A phenylalanine sits toward one end of a long, mostly hydrophobic helical face on the target, a DUF3077 domain-containing protein from Pseudomonas. With a tyrosine and a methionine close by, it forms a bulky patch on a surface otherwise rich in alanine, leucine and isoleucine. The starting design was a 63-residue minibinder that laid two helices and their connecting loop over this face. Nothing was measured in a lab: the structures were predicted, and each effect was judged from the computed interface.

Target sequence: MDKLTPDPPFETARPYRPHSLFMVVPDMDTESLLAHACESLASANVMANDFATYLNGPQRNTALAIAQIIMLAELAVNRALDNVDPQG

Starting binder sequence: DEEERQSLLSAAEFAEAAALIFKSIVQNFPKGAGLSPERLKYIDEFISIIIDRLQQVIALLRQ

The binder's first helix ran from target N83 and A80, past A73, I69 and I66, to that phenylalanine, F51. Its loop covered target F51, Y54 and L55, and its second helix returned over target M47, A44 and S40 to finish near L33 and T30. Each mutant carried one swap and was compared with the incumbent, the best design up to that point.

The A18→K mutant was predicted to bind the target worse than the starting design. Binder A18, in the first helix, had rested against target I69, and with lysine there the binder could not be placed reliably. Alanine lets a helix approach a hydrophobic surface closely, so a long, charged side chain probably lacked both room and a polar partner. The alanine stayed.

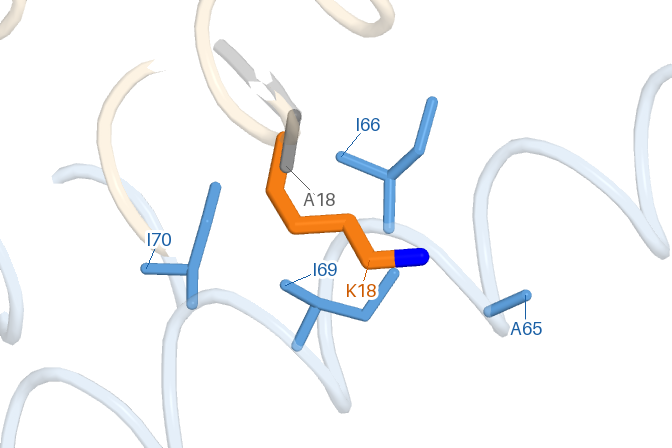
A18→K, laid onto the earlier design's pose near target A65, I66, I69 and I70, with the old side chain in gray, the new one in orange and target residues in blue. Here and below, any dashes link polar atoms that lie close in one sampled model; some don't hold up in repeat predictions, and the text doesn't count them.

A11→M left predicted complex formation about where it was. Binder A11, earlier in the same helix, had touched target A73. Methionine offered a longer, flexible nonpolar side chain, but the modelled arrangement was too uncertain to show whether it reached anything more. The contacts therefore did not explain the tie, and the swap was not kept.

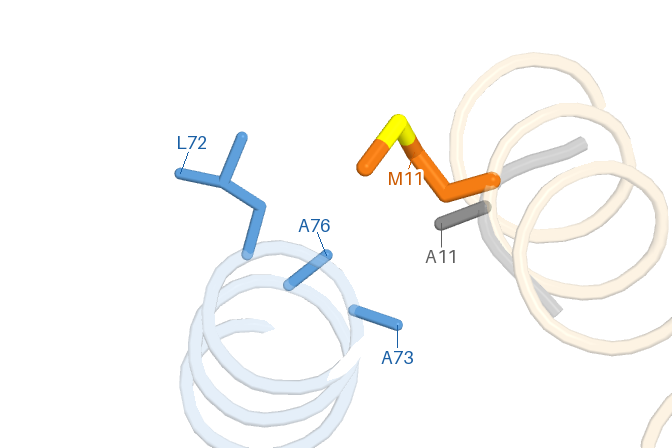
A11→M beside target L72, A73 and A76.

Compared with the incumbent, the binder carrying I43→Y showed essentially no change in predicted affinity. In the second helix, I43 had leaned on target M47. Tyrosine kept that contact, reached target F51 and hydrogen-bonded to target D50, while farther along the helix binder V57 lost its hold on target L33. The local gain and the distant loss may have cancelled, which is a reason to inspect the whole interface after a swap. Isoleucine was retained.

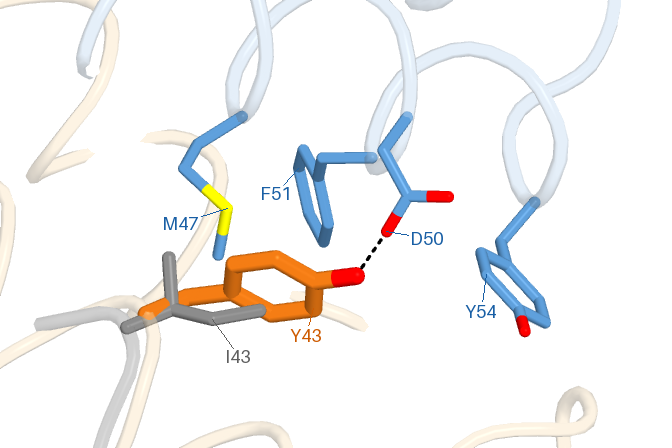
I43→Y with target M47, D50, F51 and Y54.

The L60→I mutant, set against the incumbent, was computed to be a roughly equivalent binder. L60, near the end of the second helix, had lain against target T30 and L33. Isoleucine preserves the size and hydrophobicity of leucine while moving the branch toward the backbone, which may have been tolerable at the edge of the site. Its own contacts could not be assigned with confidence, and the incumbent stood.

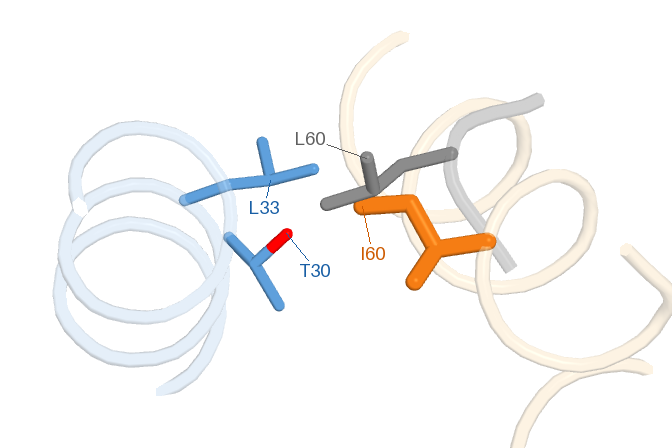
L60→I next to target T30 and L33.

In this binder, F22→D reduced predicted binding. F22 had projected from the first helix into a hydrophobic hollow lined by target M47, A48, F51 and I66, and the aspartate mutant had no dependable docked position. The likely cost was twofold: the hollow lost the ring that filled it, and a carboxylate faced surroundings that could not replace the water around it. The swap was dropped.

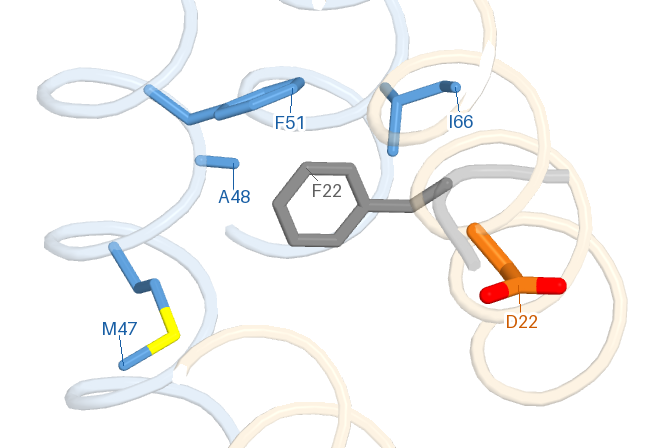
F22→D, laid onto the earlier design's pose among target M47, A48, F51 and I66.

Modelled binding after Y42→N was about unchanged. Binder Y42, in the second helix, had only grazed target M47, and asparagine made no consistent contact with the target. Trading a large ring for a small amide presumably mattered little because the ring had contributed little. The starting design remained the incumbent.

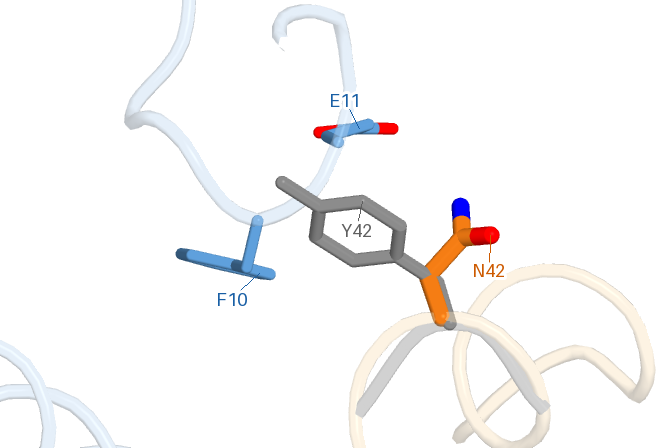
Y42→N, with the old binder laid onto the new pose and target F10 and E11 drawn.

For the V57→M mutant, the prediction was weaker binding. V57, late in the second helix, had sat against target L33, whereas the methionine version gave no trustworthy picture of the complex. Both side chains are nonpolar, so shape was the more plausible problem: a longer chain may not have fitted where compact valine allowed the helices to meet. Valine was kept.

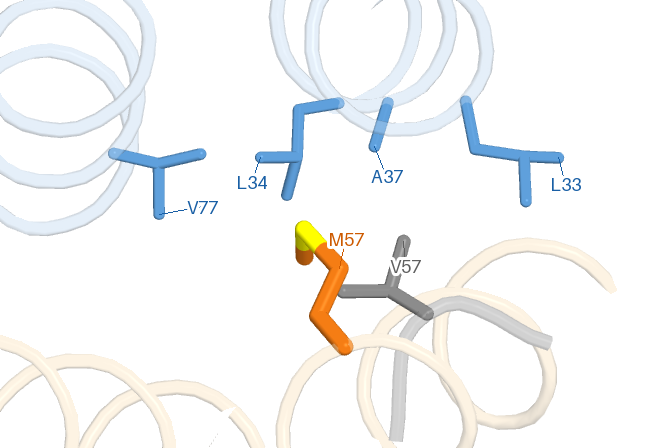
V57→M near target L33, L34, A37 and V77.

L35→F was predicted to disfavor complex formation. From the binder's loop, L35 had nestled against the rings of target F51 and Y54. Another aromatic ring might seem a natural partner for them, but the mutant's placement on the target was uncertain. A broad, rigid phenyl group perhaps could not settle into the space that suited branched leucine, and it was not carried forward.

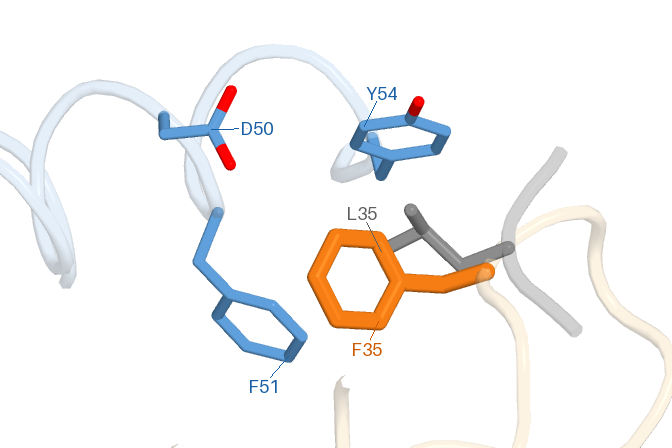
L35→F alongside target D50, F51 and Y54.

Relative to the incumbent, the binder carrying F46→E showed a gain in computed affinity. F46, in the second helix, had covered target S43 and M47, and glutamate kept only M47. Elsewhere, binder L8 picked up target A76, while binder F14 eased away from target I69 and binder I43 from target M47. These contacts did not readily explain the gain. One possibility is that the position was partly exposed to water, where glutamate could rest its methylenes on the methionine and keep its charge solvated. This mutant became the incumbent.

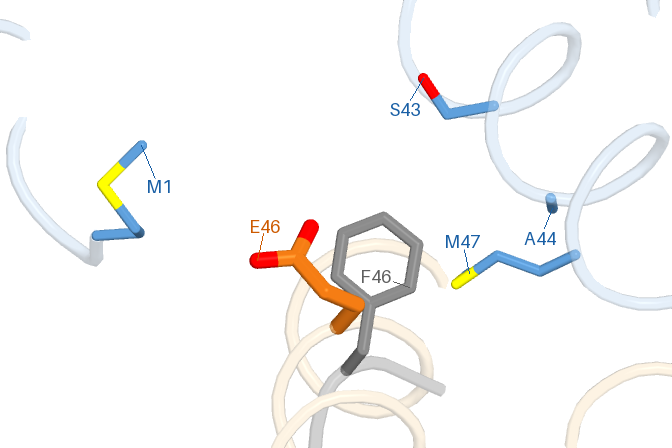
F46→E with target S43, A44 and M47.

The F22→S mutant, set against the new incumbent, was a far weaker binder in the prediction. The phenylalanine had engaged target M47, A48, F51 and I66, and with serine no convincing complex emerged. Serine is uncharged, so charge alone could not account for both losses at this position. What serine and aspartate shared was a small polar side chain in place of a large nonpolar one, suggesting that the hollow needed filling. F22 stayed.

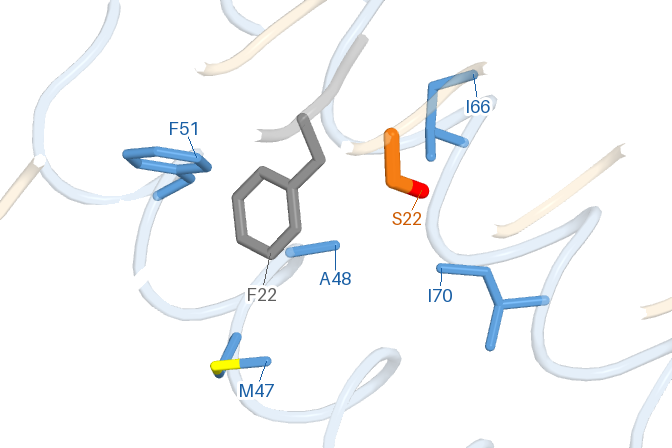
F22→S among target M47, A48, F51, I66 and I70.

A11→H greatly boosted predicted binding. Where alanine had met only target A73, histidine spread from the first helix across target L72, A73 and A76. The target alanines leave a low stretch of surface, and a flat ring plausibly covered it while leaning on the neighboring leucine. Methionine had brought no gain here, albeit in the starting design, so the ring's shape or polarity seemed to matter more than added bulk. The swap joined F46→E in the incumbent.

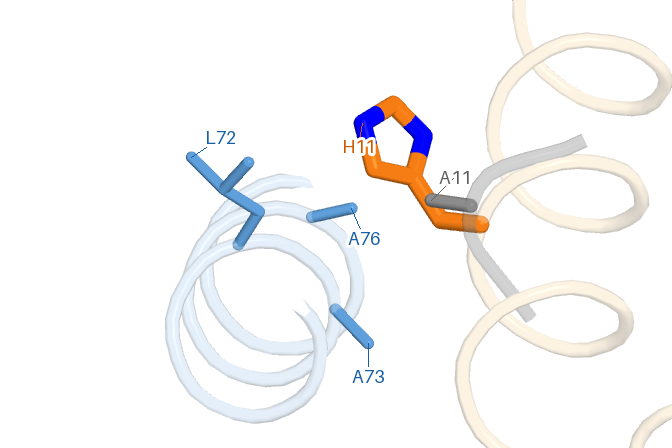
A11→H beside target L72, A73 and A76.

After L35→Y, computed binding to the target was sharply reduced. Tyrosine preserved the loop's contacts with target F51 and Y54 and added a hydrogen bond to target D50. However, binder L40 moved onto target F51 and binder I25 came off it. The larger ring may have disturbed the packing around F51, a reading consistent with the earlier phenylalanine result, and a hydrogen bond competing with water might repay little of that. The incumbent was unchanged.

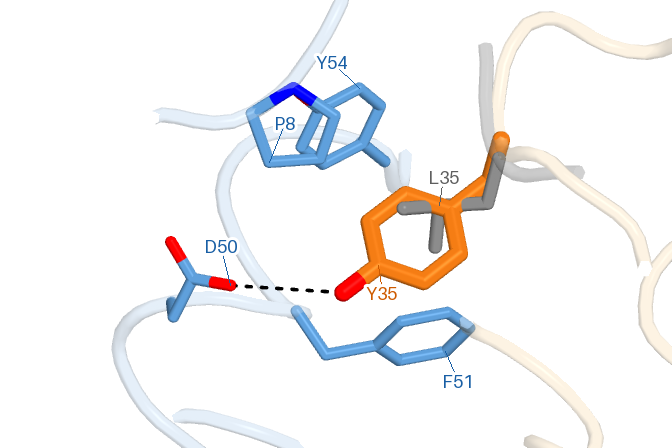
L35→Y, with the old binder laid onto the new pose, near target D50, F51 and Y54.

The L35→T mutant was predicted to bind the target far worse than the incumbent. Threonine still touched target Y54 but no longer reached F51, which again came into contact with binder L40. A shorter, partly polar side chain probably left the aromatic patch poorly covered. With both larger and smaller replacements losing ground, this loop position appeared to need something close to leucine's size and shape, and L35 was retained.

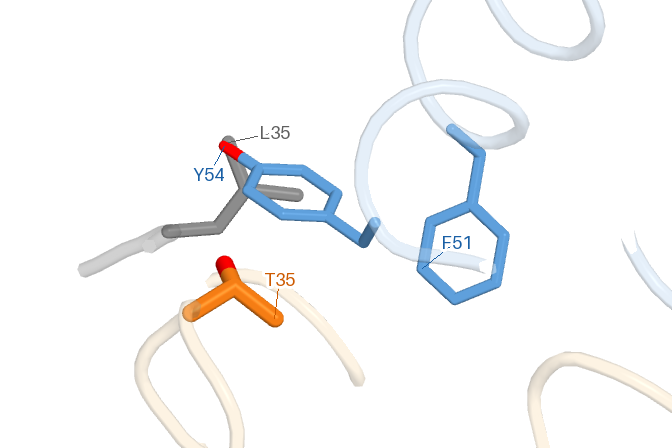
L35→T next to target F51 and Y54.

A15→Y strongly disfavored complex formation in the prediction. Binder A15, in the first helix, had made only glancing contact with target L41, I69 and A73, and the tyrosine mutant could not be docked with any certainty. Light contact need not mean spare room. This alanine faced the seam between target helices, where a bulky ring would probably have pushed the binder away. The swap was set aside.

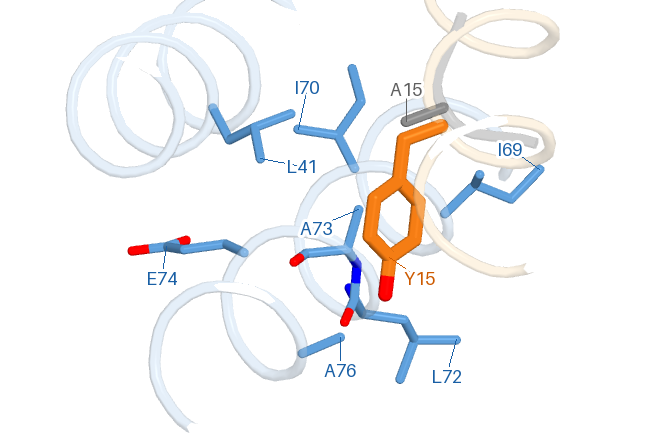
A15→Y, laid onto the earlier design's pose, with target residues including L41, I69, I70 and A73.

Compared with the incumbent, the binder carrying R53→K showed a large loss of predicted affinity. In the incumbent's second helix, R53 lay against target H36 and hydrogen-bonded to target S40. Lysine merely brushed target L33, H36, A37 and S40. Since the positive charge was conserved, the loss pointed to arginine's flat guanidinium group, which can lie on a ring and donate hydrogen bonds at the same time. Arginine stayed.

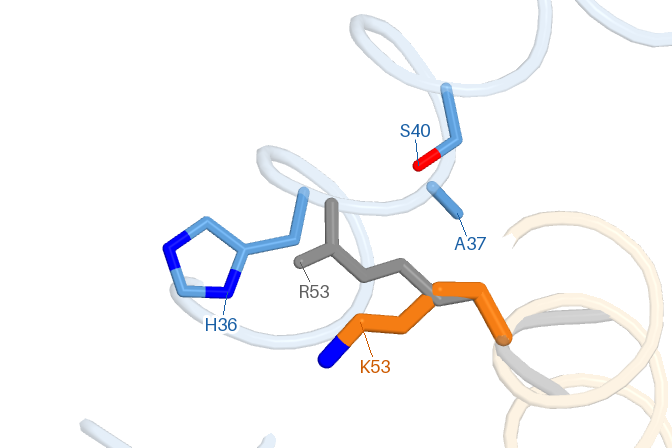
R53→K, with the old binder laid onto the new pose, beside target H36, A37 and S40.

The I25→M mutant, set against the incumbent, was modelled as a stronger binder. Near the end of the first helix, I25 had by then been touching target F51, L55 and T62. Methionine held on to F51 and T62 and exchanged L55 for target Q59. Its unbranched, flexible chain may have followed this border between aromatic and polar surface more comfortably, and methionine also tends to suit a helix better than isoleucine. The swap was carried forward.

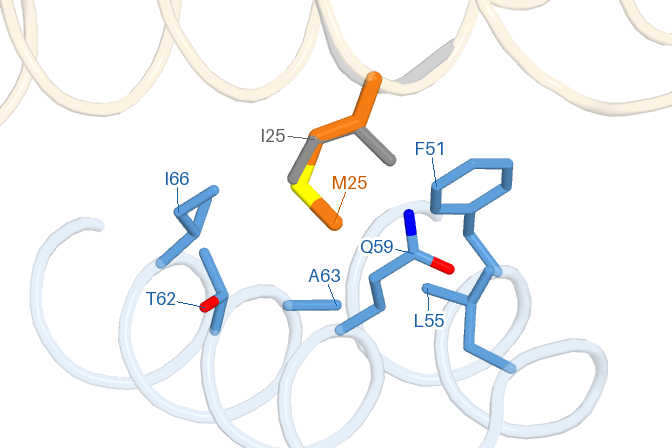
I25→M, with the old binder laid onto the new pose, among target residues including F51, L55, Q59 and T62.

In the resulting binder, F14→R did not appreciably alter predicted binding. F14, in the first helix, only skimmed target I69 at this stage, and arginine did the same. That so different a side chain made so little difference suggested a rim position, where a charge could point into water. The incumbent kept its phenylalanine.

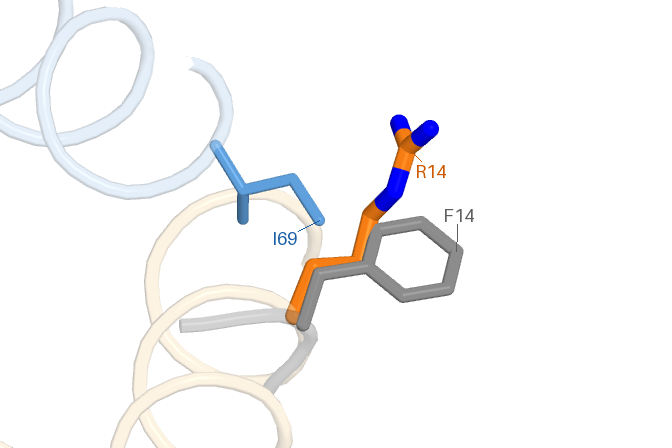
F14→R near target I69.

The best design overall combined F46→E, A11→H and I25→M. It was predicted to bind far better than the starting design, and its interface was modelled with confidence.

Final binder sequence: DEEERQSLLSHAEFAEAAALIFKSMVQNFPKGAGLSPERLKYIDEEISIIIDRLQQVIALLRQ

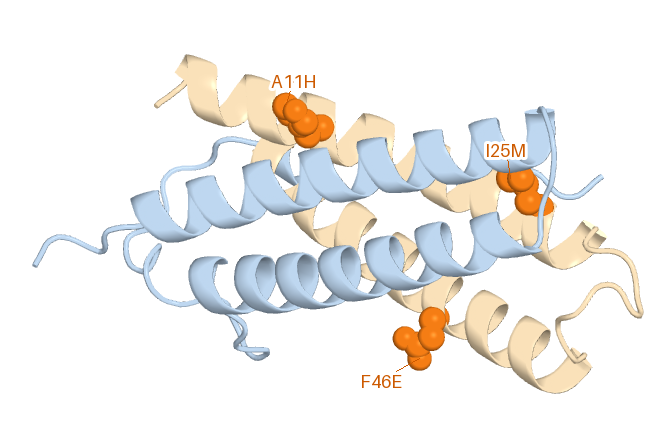
The whole final complex, with the target in pale blue, the binder in pale orange and the side chains that differ from the start as orange spheres.

Taken together, the predictions favored a closely fitted hydrophobic cluster around target F51. That meant a large nonpolar ring at binder position 22, filling the hollow that F51 formed with target M47, A48 and I66, and leucine at position 35 against target F51 and Y54. Methionine was preferred to isoleucine at position 25, where it reached target Q59 and T62. Binder V26 and F29 completed the cluster, though neither was varied.

Along the rest of the face, the predictions favored histidine at binder position 11 over target L72, A73 and A76, small side chains at 15 and 18, arginine at 53 for target H36 and S40, and compact valine at 57 against target L33 and L34. Glutamate did better than phenylalanine at position 46, beside target M47. Binder L8, I21, I50, L54 and Q56 supplied further packing, and binder R39 formed a salt bridge with target D50, but no swap tested their contributions. Positions 14, 42, 43 and 60 each tolerated the one replacement tried.

The changes to avoid, by these predictions, were small polar residues at binder position 22, long or bulky ones at 15, 18 and 57, aromatic rings or threonine at 35, and lysine at 53. A tyrosine hydrogen bond to target D50 brought no net gain from either position 35 or 43. On this surface, the computed results appeared to reward side chains that matched the available space more than they rewarded extra contacts alone.